The binder covers a mixed surface on an RNA-processing protein from Candidatus Naiadarchaeales, where helices, strands and loops present a tryptophan and several aliphatic side chains among charged residues. It is a 69-residue minibinder that meets this surface with two helices and neighbouring loops.

Target sequence: MVEYIKITSERLKVLLADKQTIPQIENATHTKIEIDRKTEQIEIYEKKDTPDPLGTWRARDVIKAIGRGFVKETAFRLLDEEAVLIIIDLNEYAHKKKNALERIKGRIIGTEGKSKQRIAEITDTDIVVYGKTVSIIGKLENAELAARAITMLCEGAMHNTVFRMLGREAGAL

Starting binder sequence: QRGPSLIGTNDAQALLIFEAALDGFKAGKVDQRKINIVLRVLGWNIDISDMSDEEIADLLEEIIEEYRQ

Modelled complex:
């Protein structure tokens, strides 16, 4: 099994700045990771006789998380069996209006980042707003709840409605 | 039952993931918890908590065939 991914040149420099990052991913996922110098495409190859048939997918998700703005230590949560990555494309909510993307990001982040921080704390997730996406790392049910909260904000729900929902649903986690 | 992928995969990528998951499940290398995660992140809202291993394998084969259409 082989996976192909591409991230921005900026995030590729971040990925490569720590020379241990790629070997650590390769070792944890039983993969070989190669970067085409000309295209900057990242290729992830399954190693022969791997004990992990989903290793290339796990390696892809770690690299995608770094590409979407997570620091290495947070992205490495995805090497754990129970953590998932969810990526929300904010352009799907912008409806082609010029300032809509920045308004949606502002609603999610909130004053001094307090809205995003509160969602992350209630759901026990890590959340990053980067470029045109909001990305979430956490256990499956936690990440899904955080994604629901963020989607409601993207759709225009009032912040108190979203946090009331979070208060009800987080107790069931 | 099928919603959008939560991780931005296309159908060809999802097919490869499900094929690897099924083979790993039959070989005992992928457990039911991991199958549940794969289903949910690829947009399949199916409760497998009460399914036998045979039922889970049958479900995955049906899903794989749907991607191949």
């Amino acid at each position: 099994m082989v996976e192909y991914i591409k991230i921005t040149s900026e995030r590729l420099k971040v990925l490569l700045a720590d020379k241990q990052t790629i070997p650590q991913i390769e070792n944890a996922t039983h993969t070989k990771i190669e970067i085409d110098r000309k295209t900057e495409q990242i290729e992830i190859y399954e190693k022969k006789d791997t004990p992990d048939p989903l290793g290339t997918w796990r390696a892809r998700d770690v690299i995608k998380a770094i590409g979407r703005g997570f620091v290495k230590e947070t992205a490495f949560r995805l090497l754990d069996e129970e953590a998932v990555l969810i990526i929300i494309d904010l352009n799907e909510y912008a409806h082609k209006k010029k300032n809509a993307l920045e308004r949606i990001k502002g609603r999610i982040i909130g004053t001094e980042g307090k809205s995003k921080q509160r969602i992350a704390e209630i759901t026990d997730t890590d959340i990053v707003v980067y470029g045109k996406t909001v990305s979430i790392i956490g256990k499956l049910e936690n990440a899904e709840l955080a994604a629901r909260a963020i989607t409601m904000l993207c759709e225009g729900a009032m912040h108190n409605t979203v946090f009331r929902m979070l208060g009800r649903e987080a107790g069931a986690l | 039952q099928r919603g959008p992928s939560l991780i931005g995969t296309n159908d060809a990528q999802a097919l490869l993931i499900f094929e690897a998951a099924l083979d790993g499940f039959k070989a005992g290398k992928v457990d039911q918890r991991k199958i549940n995660i794969v289903l949910r992140v690829l947009g399949w809202n199916i409760d497998i908590s009460d399914m036998s291993d045979e039922e889970i394998a049958d479900l995955l084969e049906e899903i794989i065939e749907e991607y191949r259409q």

All structures and outcomes here come from computational prediction rather than measurement. Each candidate makes edits to the parent, meaning the best binder design so far.

Q: Does changing serine 52 to threonine retain, exceed or fall short of the parent's binding?

A: It is predicted to retain it, and the parent stays. Neither side chain makes a lasting contact with the target from this loop position, which probably explains the indifference.

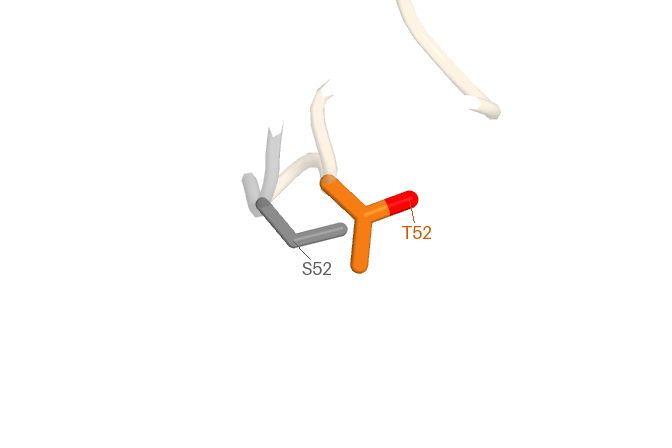
Serine 52 to threonine, with the old side chain gray and the new one orange; target residues, blue in close-ups, are too distant to appear here. Dashes in these pictures mark polar contacts in a single prediction; the discussion ignores those that don't recur across predictions.

Q: Does changing isoleucine 17 to glutamate make the binder hold the target more tightly?

A: Seemingly yes; the predicted grip tightens, and this candidate becomes the parent. Glu17, on the binder's first helix, still rests against target Trp57 and adds a salt bridge to target Arg60, a plausible source of the gain. Binder Ile7 also shifts from target Trp57 to Leu85, and binder Leu16 meets target Met1.

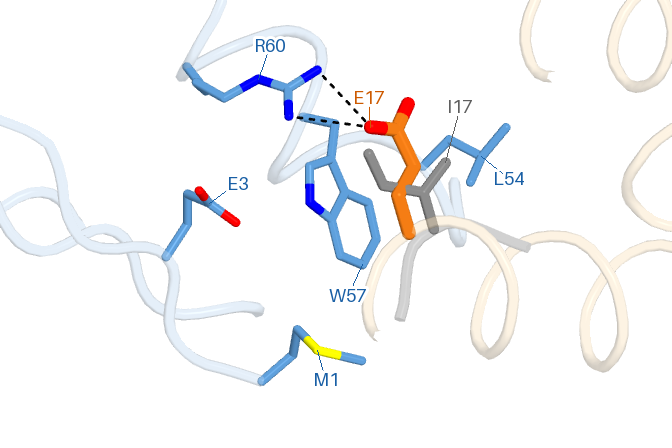
Isoleucine 17 to glutamate, with target Glu3, Trp57 and Arg60.

Q: Could you check whether changing arginine 40 to tyrosine gives the target a stronger partner?

A: No, a far weaker one is predicted, so the edit is dropped. Arg40, on the binder's second helix, lies against target Leu140 and pairs with target Glu144. Tyrosine cannot supply that positive charge, but the candidate's placement is too uncertain to say what it does instead.

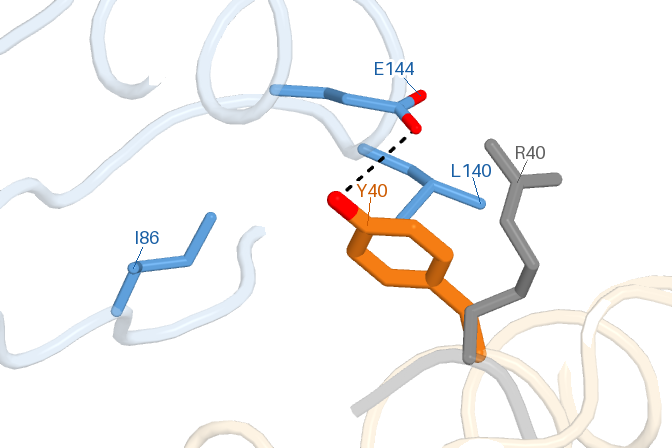
Arginine 40 to tyrosine, with target Ile86, Leu140 and Glu144.

Q: Can changing isoleucine 7 to aspartate be regarded as beneficial for engaging the target?

A: Yes, the predicted benefit is large, making this the new parent. The binder's loop residue keeps its contact with target Leu85 and its backbone hydrogen bond to target Lys64, and now hydrogen-bonds to target Trp57. Binder Thr9 gains a hydrogen bond to target Arg60. These polar links appear to outweigh the cost of lying against the like-charged target Asp61.

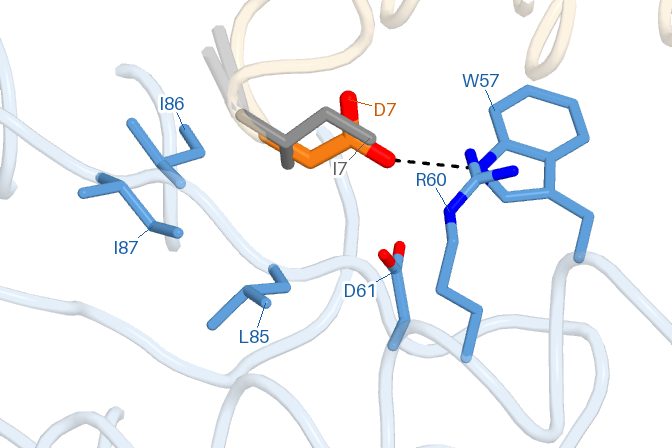
Isoleucine 7 to aspartate, with target Trp57, Arg60, Asp61 and Leu85.

Q: Changing leucine 6 to phenylalanine and glutamate 17 to arginine would impair recognition of the target. True?

A: True; predicted recognition suffers greatly, and neither edit is kept. Binder Phe6 preserves the loop's contacts with target Ile86 and Ile87 while reaching Val84, Leu140 and Glu144. Binder Arg17 pairs with target Glu3 but puts positive charge beside target Arg60, and binder Asp7 loses its hydrogen bond to target Trp57. Either edit, or both, could be responsible.

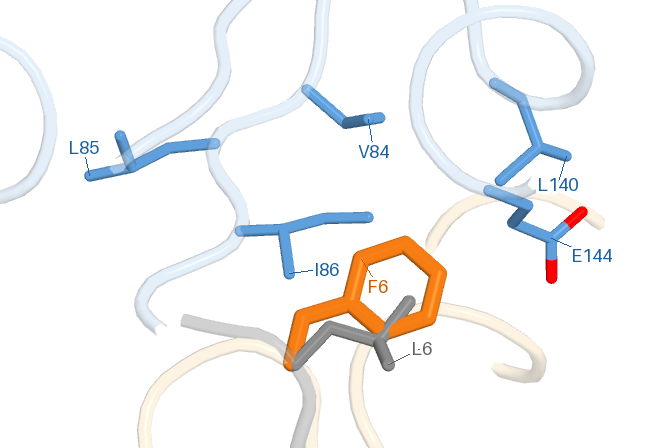
Leucine 6 to phenylalanine, with target Val84, Ile86, Leu140 and Glu144.

Q: Does changing valine 38 to alanine retain, exceed or fall short of the parent's binding?

A: It falls far short in the prediction, so valine stays. Both residues touch target Trp57 from the second helix, but alanine presumably fills the space less well. Binder Asp7 also loses its hydrogen bond to that tryptophan and its packing against target Asp61 and Leu85, though it gains a salt bridge to target Lys64.

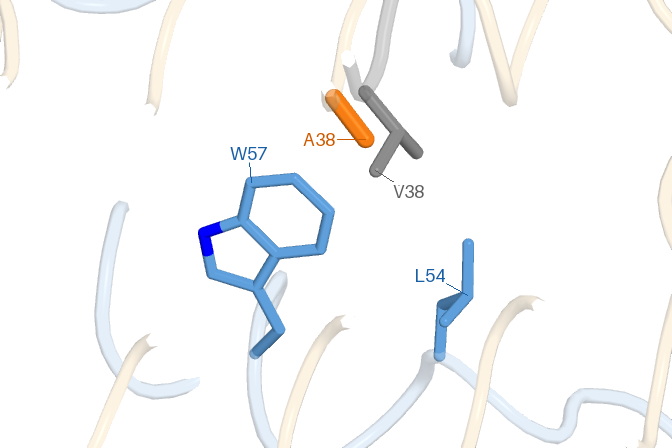
Valine 38 to alanine, with target Leu54 and Trp57.

Q: Does changing lysine 34 to glutamate make the binder hold on more tightly?

A: Seemingly not; the modelled grip loosens, and lysine stays. On the second helix, Lys34 leans on target Leu54 near the like-charged target Arg58. Glutamate forms a salt bridge with that arginine but gives up the leucine contact, suggesting that lysine's long hydrocarbon stem matters more than the charge match.

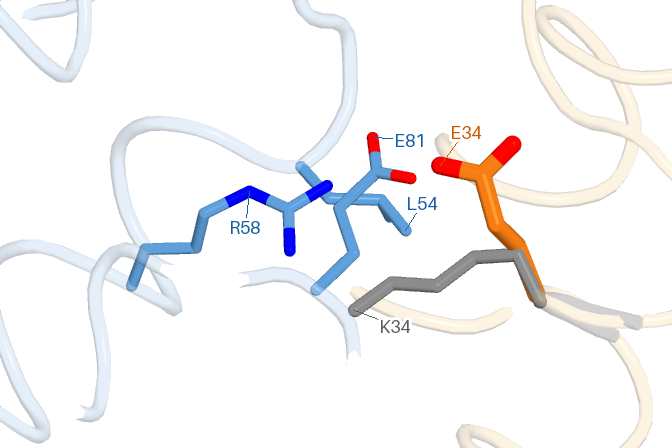
Lysine 34 to glutamate, with target Leu54, Arg58 and Glu81.

Q: Could you check whether changing glutamate 17 to isoleucine and asparagine 36 to tyrosine makes a stronger partner?

A: Yes, a stronger one is predicted, and both edits pass into the parent. On the second helix, Tyr36 settles against target Leu140, which asparagine only grazes. Binder Ile17 stays on target Trp57, shedding both the salt bridge to target Arg60 and the like-charge approach to target Glu3. Binder Asp7 now pairs with that arginine, perhaps making the glutamate dispensable, and binder Arg33 pairs with target Glu82 and Glu141. Neither edit can be credited alone.

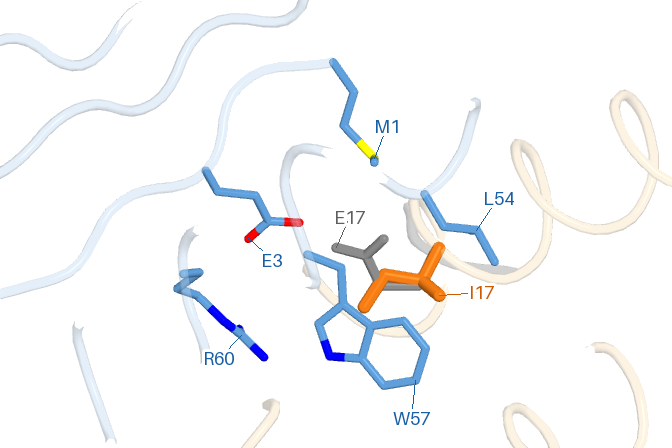
Glutamate 17 to isoleucine, with target Glu3, Trp57 and Arg60.

Q: Can changing aspartate 7 to phenylalanine be regarded as beneficial?

A: No, it is predicted to be highly detrimental, and aspartate stays. The backbone hydrogen bond to target Lys64 survives, but the side-chain links to target Trp57 and Arg60 vanish, along with packing on Asp61 and Leu85. This site seems to reward polar partnering over hydrophobic bulk.

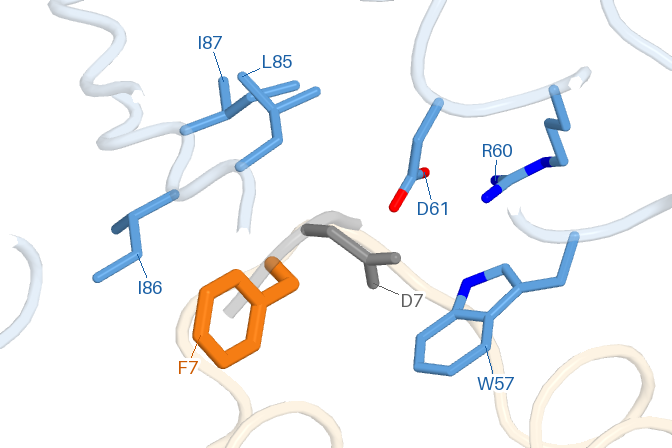
Aspartate 7 to phenylalanine, with target Trp57, Arg60, Asp61 and Leu85.

Q: Changing alanine 20 to isoleucine and arginine 33 to glutamine would impair recognition. True?

A: True; computed recognition declines, and the parent stands. Ile20, on the binder's first helix, extends beyond target Met1 to Pro53 and Leu54. Neutral Gln33, on the second, forfeits the salt bridges to target Glu82 and Glu141. That loss is a plausible cause, though this candidate cannot separate the edits.

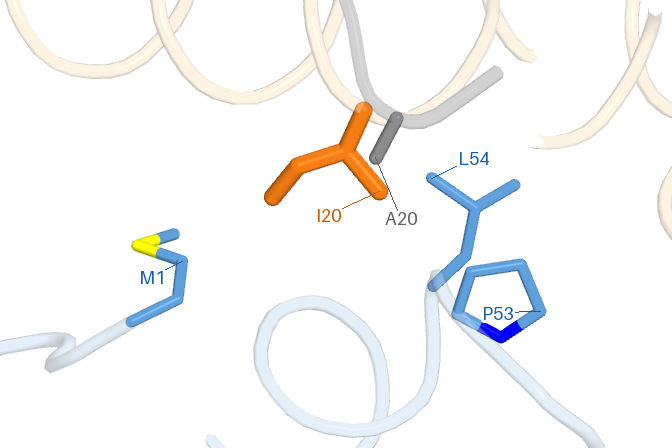
Alanine 20 to isoleucine, with target Met1, Pro53 and Leu54.

Q: Does changing aspartate 7 to isoleucine and tyrosine 36 to aspartate retain, exceed or fall short of the parent's binding?

A: Predicted binding falls far short, and both edits are discarded. Binder Ile7 touches target Trp57 but lacks aspartate's polar links to it and to target Arg60, while binder Asp36 lets go of target Leu140. The earlier comparison of isoleucine with aspartate implicates position 7, but position 36 may contribute too.

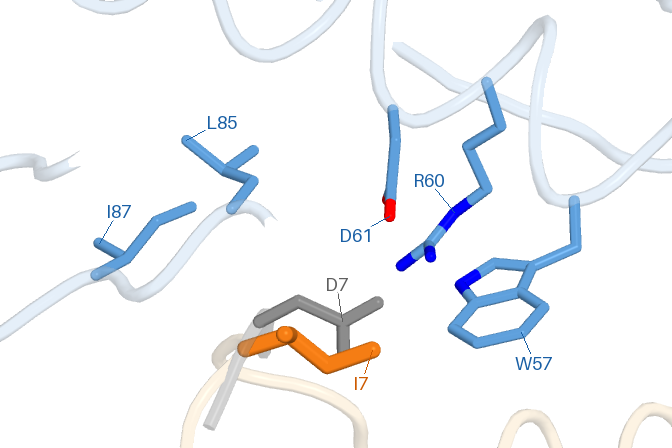
Aspartate 7 to isoleucine, with target Trp57, Arg60 and Asp61.

Q: Does changing valine 38 to phenylalanine tighten the hold on the target?

A: Seemingly not; the predicted grip loosens sharply, and valine stays. The ring reaches target Leu54 as well as Trp57, yet binder Asp7 loses its salt bridge to target Arg60 and binder Val30 leaves target Pro53. Since alanine also fares badly, the space appears to suit a side chain of about valine's size.

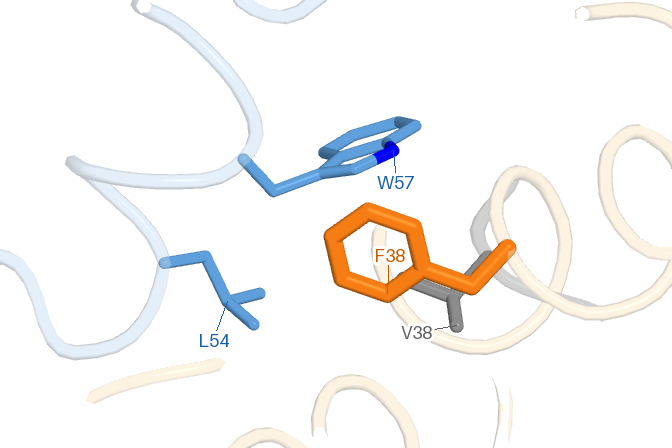
Valine 38 to phenylalanine, with target Leu54 and Trp57.

Q: Could you check whether changing alanine 21 to phenylalanine gives the target a stronger partner?

A: No, a much weaker one is expected, so alanine remains. From the first helix, Ala21 just brushes target Leu54, whereas phenylalanine presses on both Leu54 and Trp57. Binder Lys34 moves off that leucine to pair with target Glu81, and binder Lys29 leaves target Pro53, so the ring may be crowding out its neighbours.

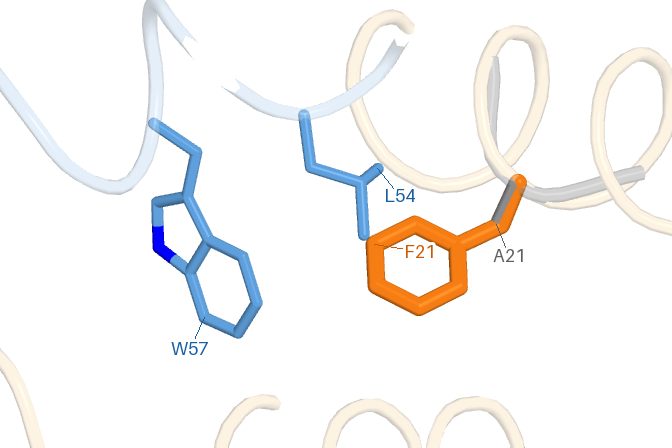
Alanine 21 to phenylalanine, with target Leu54 and Trp57.

Q: Can changing tyrosine 36 to leucine be regarded as beneficial?

A: No, it is computed to be inconsequential, and the parent keeps tyrosine. Leucine only skims target Leu140, but binder Ile37 now packs there, possibly making up for the missing ring.

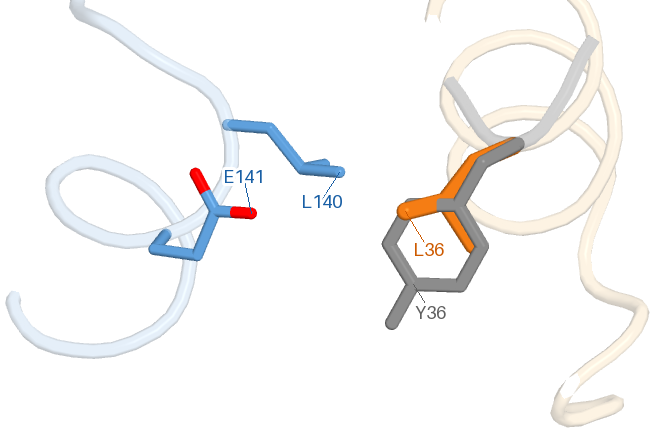
Tyrosine 36 to leucine, with target Leu140 and Glu141.

Q: Changing tyrosine 36 to tryptophan would impair recognition. True?

A: Not true; predicted recognition holds steady, and the parent is unchanged. Tryptophan lies against target Leu140 just as tyrosine does, and its larger ring apparently finds nothing further to gain.

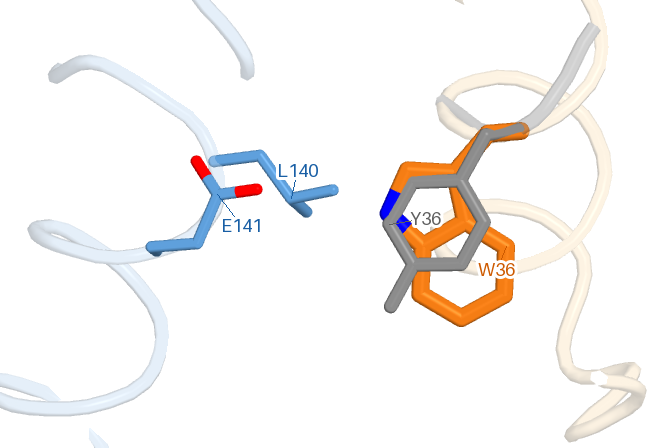
Tyrosine 36 to tryptophan, with target Leu140 and Glu141.

Q: Does changing valine 41 to tyrosine retain, exceed or fall short of the parent's binding?

A: It is predicted to fall far short, so valine stays. Tyrosine keeps this second-helix position against target Trp57 and Val84, and adds hydrogen bonds to target Asp61 and the backbone of target Leu85. The contacts do not explain the loss, although strain from the larger side chain is one possibility.

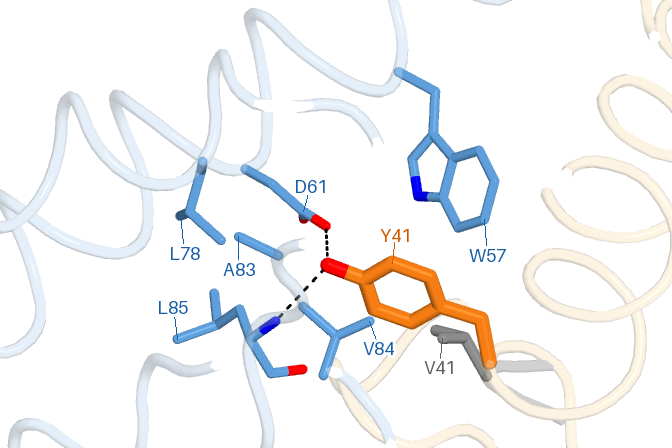
Valine 41 to tyrosine, with target Trp57, Asp61, Val84 and Leu85.

Q: Does changing alanine 20 to valine make the binder hold on more tightly?

A: Seemingly not; the modelled grip stays similar, and alanine is kept. Valine reaches past target Met1 to Pro53 and Leu54 without evident benefit. Isoleucine makes the same contacts, which hints that its candidate suffers mainly from losing binder Arg33.

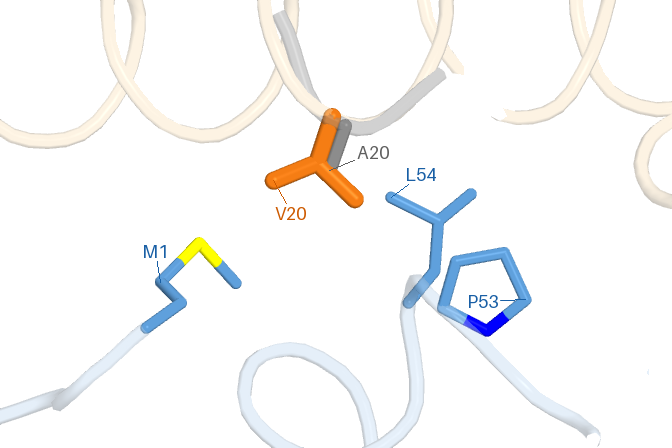
Alanine 20 to valine, with target Met1, Pro53 and Leu54.

The best design overall carries isoleucine 7 to aspartate and asparagine 36 to tyrosine, with position 17 back at its original isoleucine. It is predicted to bind far better than the starting design, and its interface is modelled with confidence.

Best binder sequence: QRGPSLDGTNDAQALLIFEAALDGFKAGKVDQRKIYIVLRVLGWNIDISDMSDEEIADLLEEIIEEYRQ

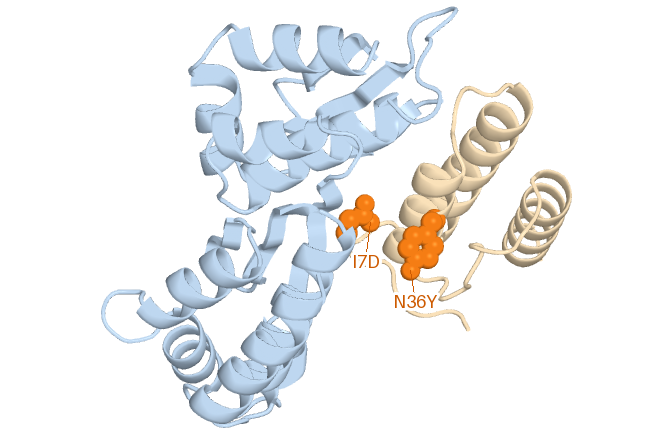
The whole final complex, with the target pale blue, the binder pale orange and the side chains that differ from the start as orange spheres.

The predictions favor a binder that surrounds target Trp57 with aliphatic side chains, here Ile17, Val38, Val41 and Leu42, and secures the adjoining loop with polar bonds. In that loop, binder Leu6 pairs backbone to backbone with target Ile87, and position 7 does best as aspartate, linked to target Trp57 and Arg60. Binder Thr9 and Gln13 also hydrogen-bond to that arginine. Glutamate at binder position 17 helps before Asp7 is present, but the best design does without it.

Along the binder's second helix, they favor long, positive side chains: Arg40 for target Leu140 and Glu144, Lys34 for target Leu54, and probably Arg33 for target Glu82 and Glu141. Binder position 36, beside target Leu140, accepts tyrosine, tryptophan or leucine about equally.

They disfavor aromatic bulk at binder positions 21, 38 and 41, shrinking Val38 to alanine, hydrophobic replacements for Asp7, reversing the charge of Lys34 and trading Arg40 for tyrosine. An added contact is no guarantee of better predicted binding, especially when it displaces one already in place.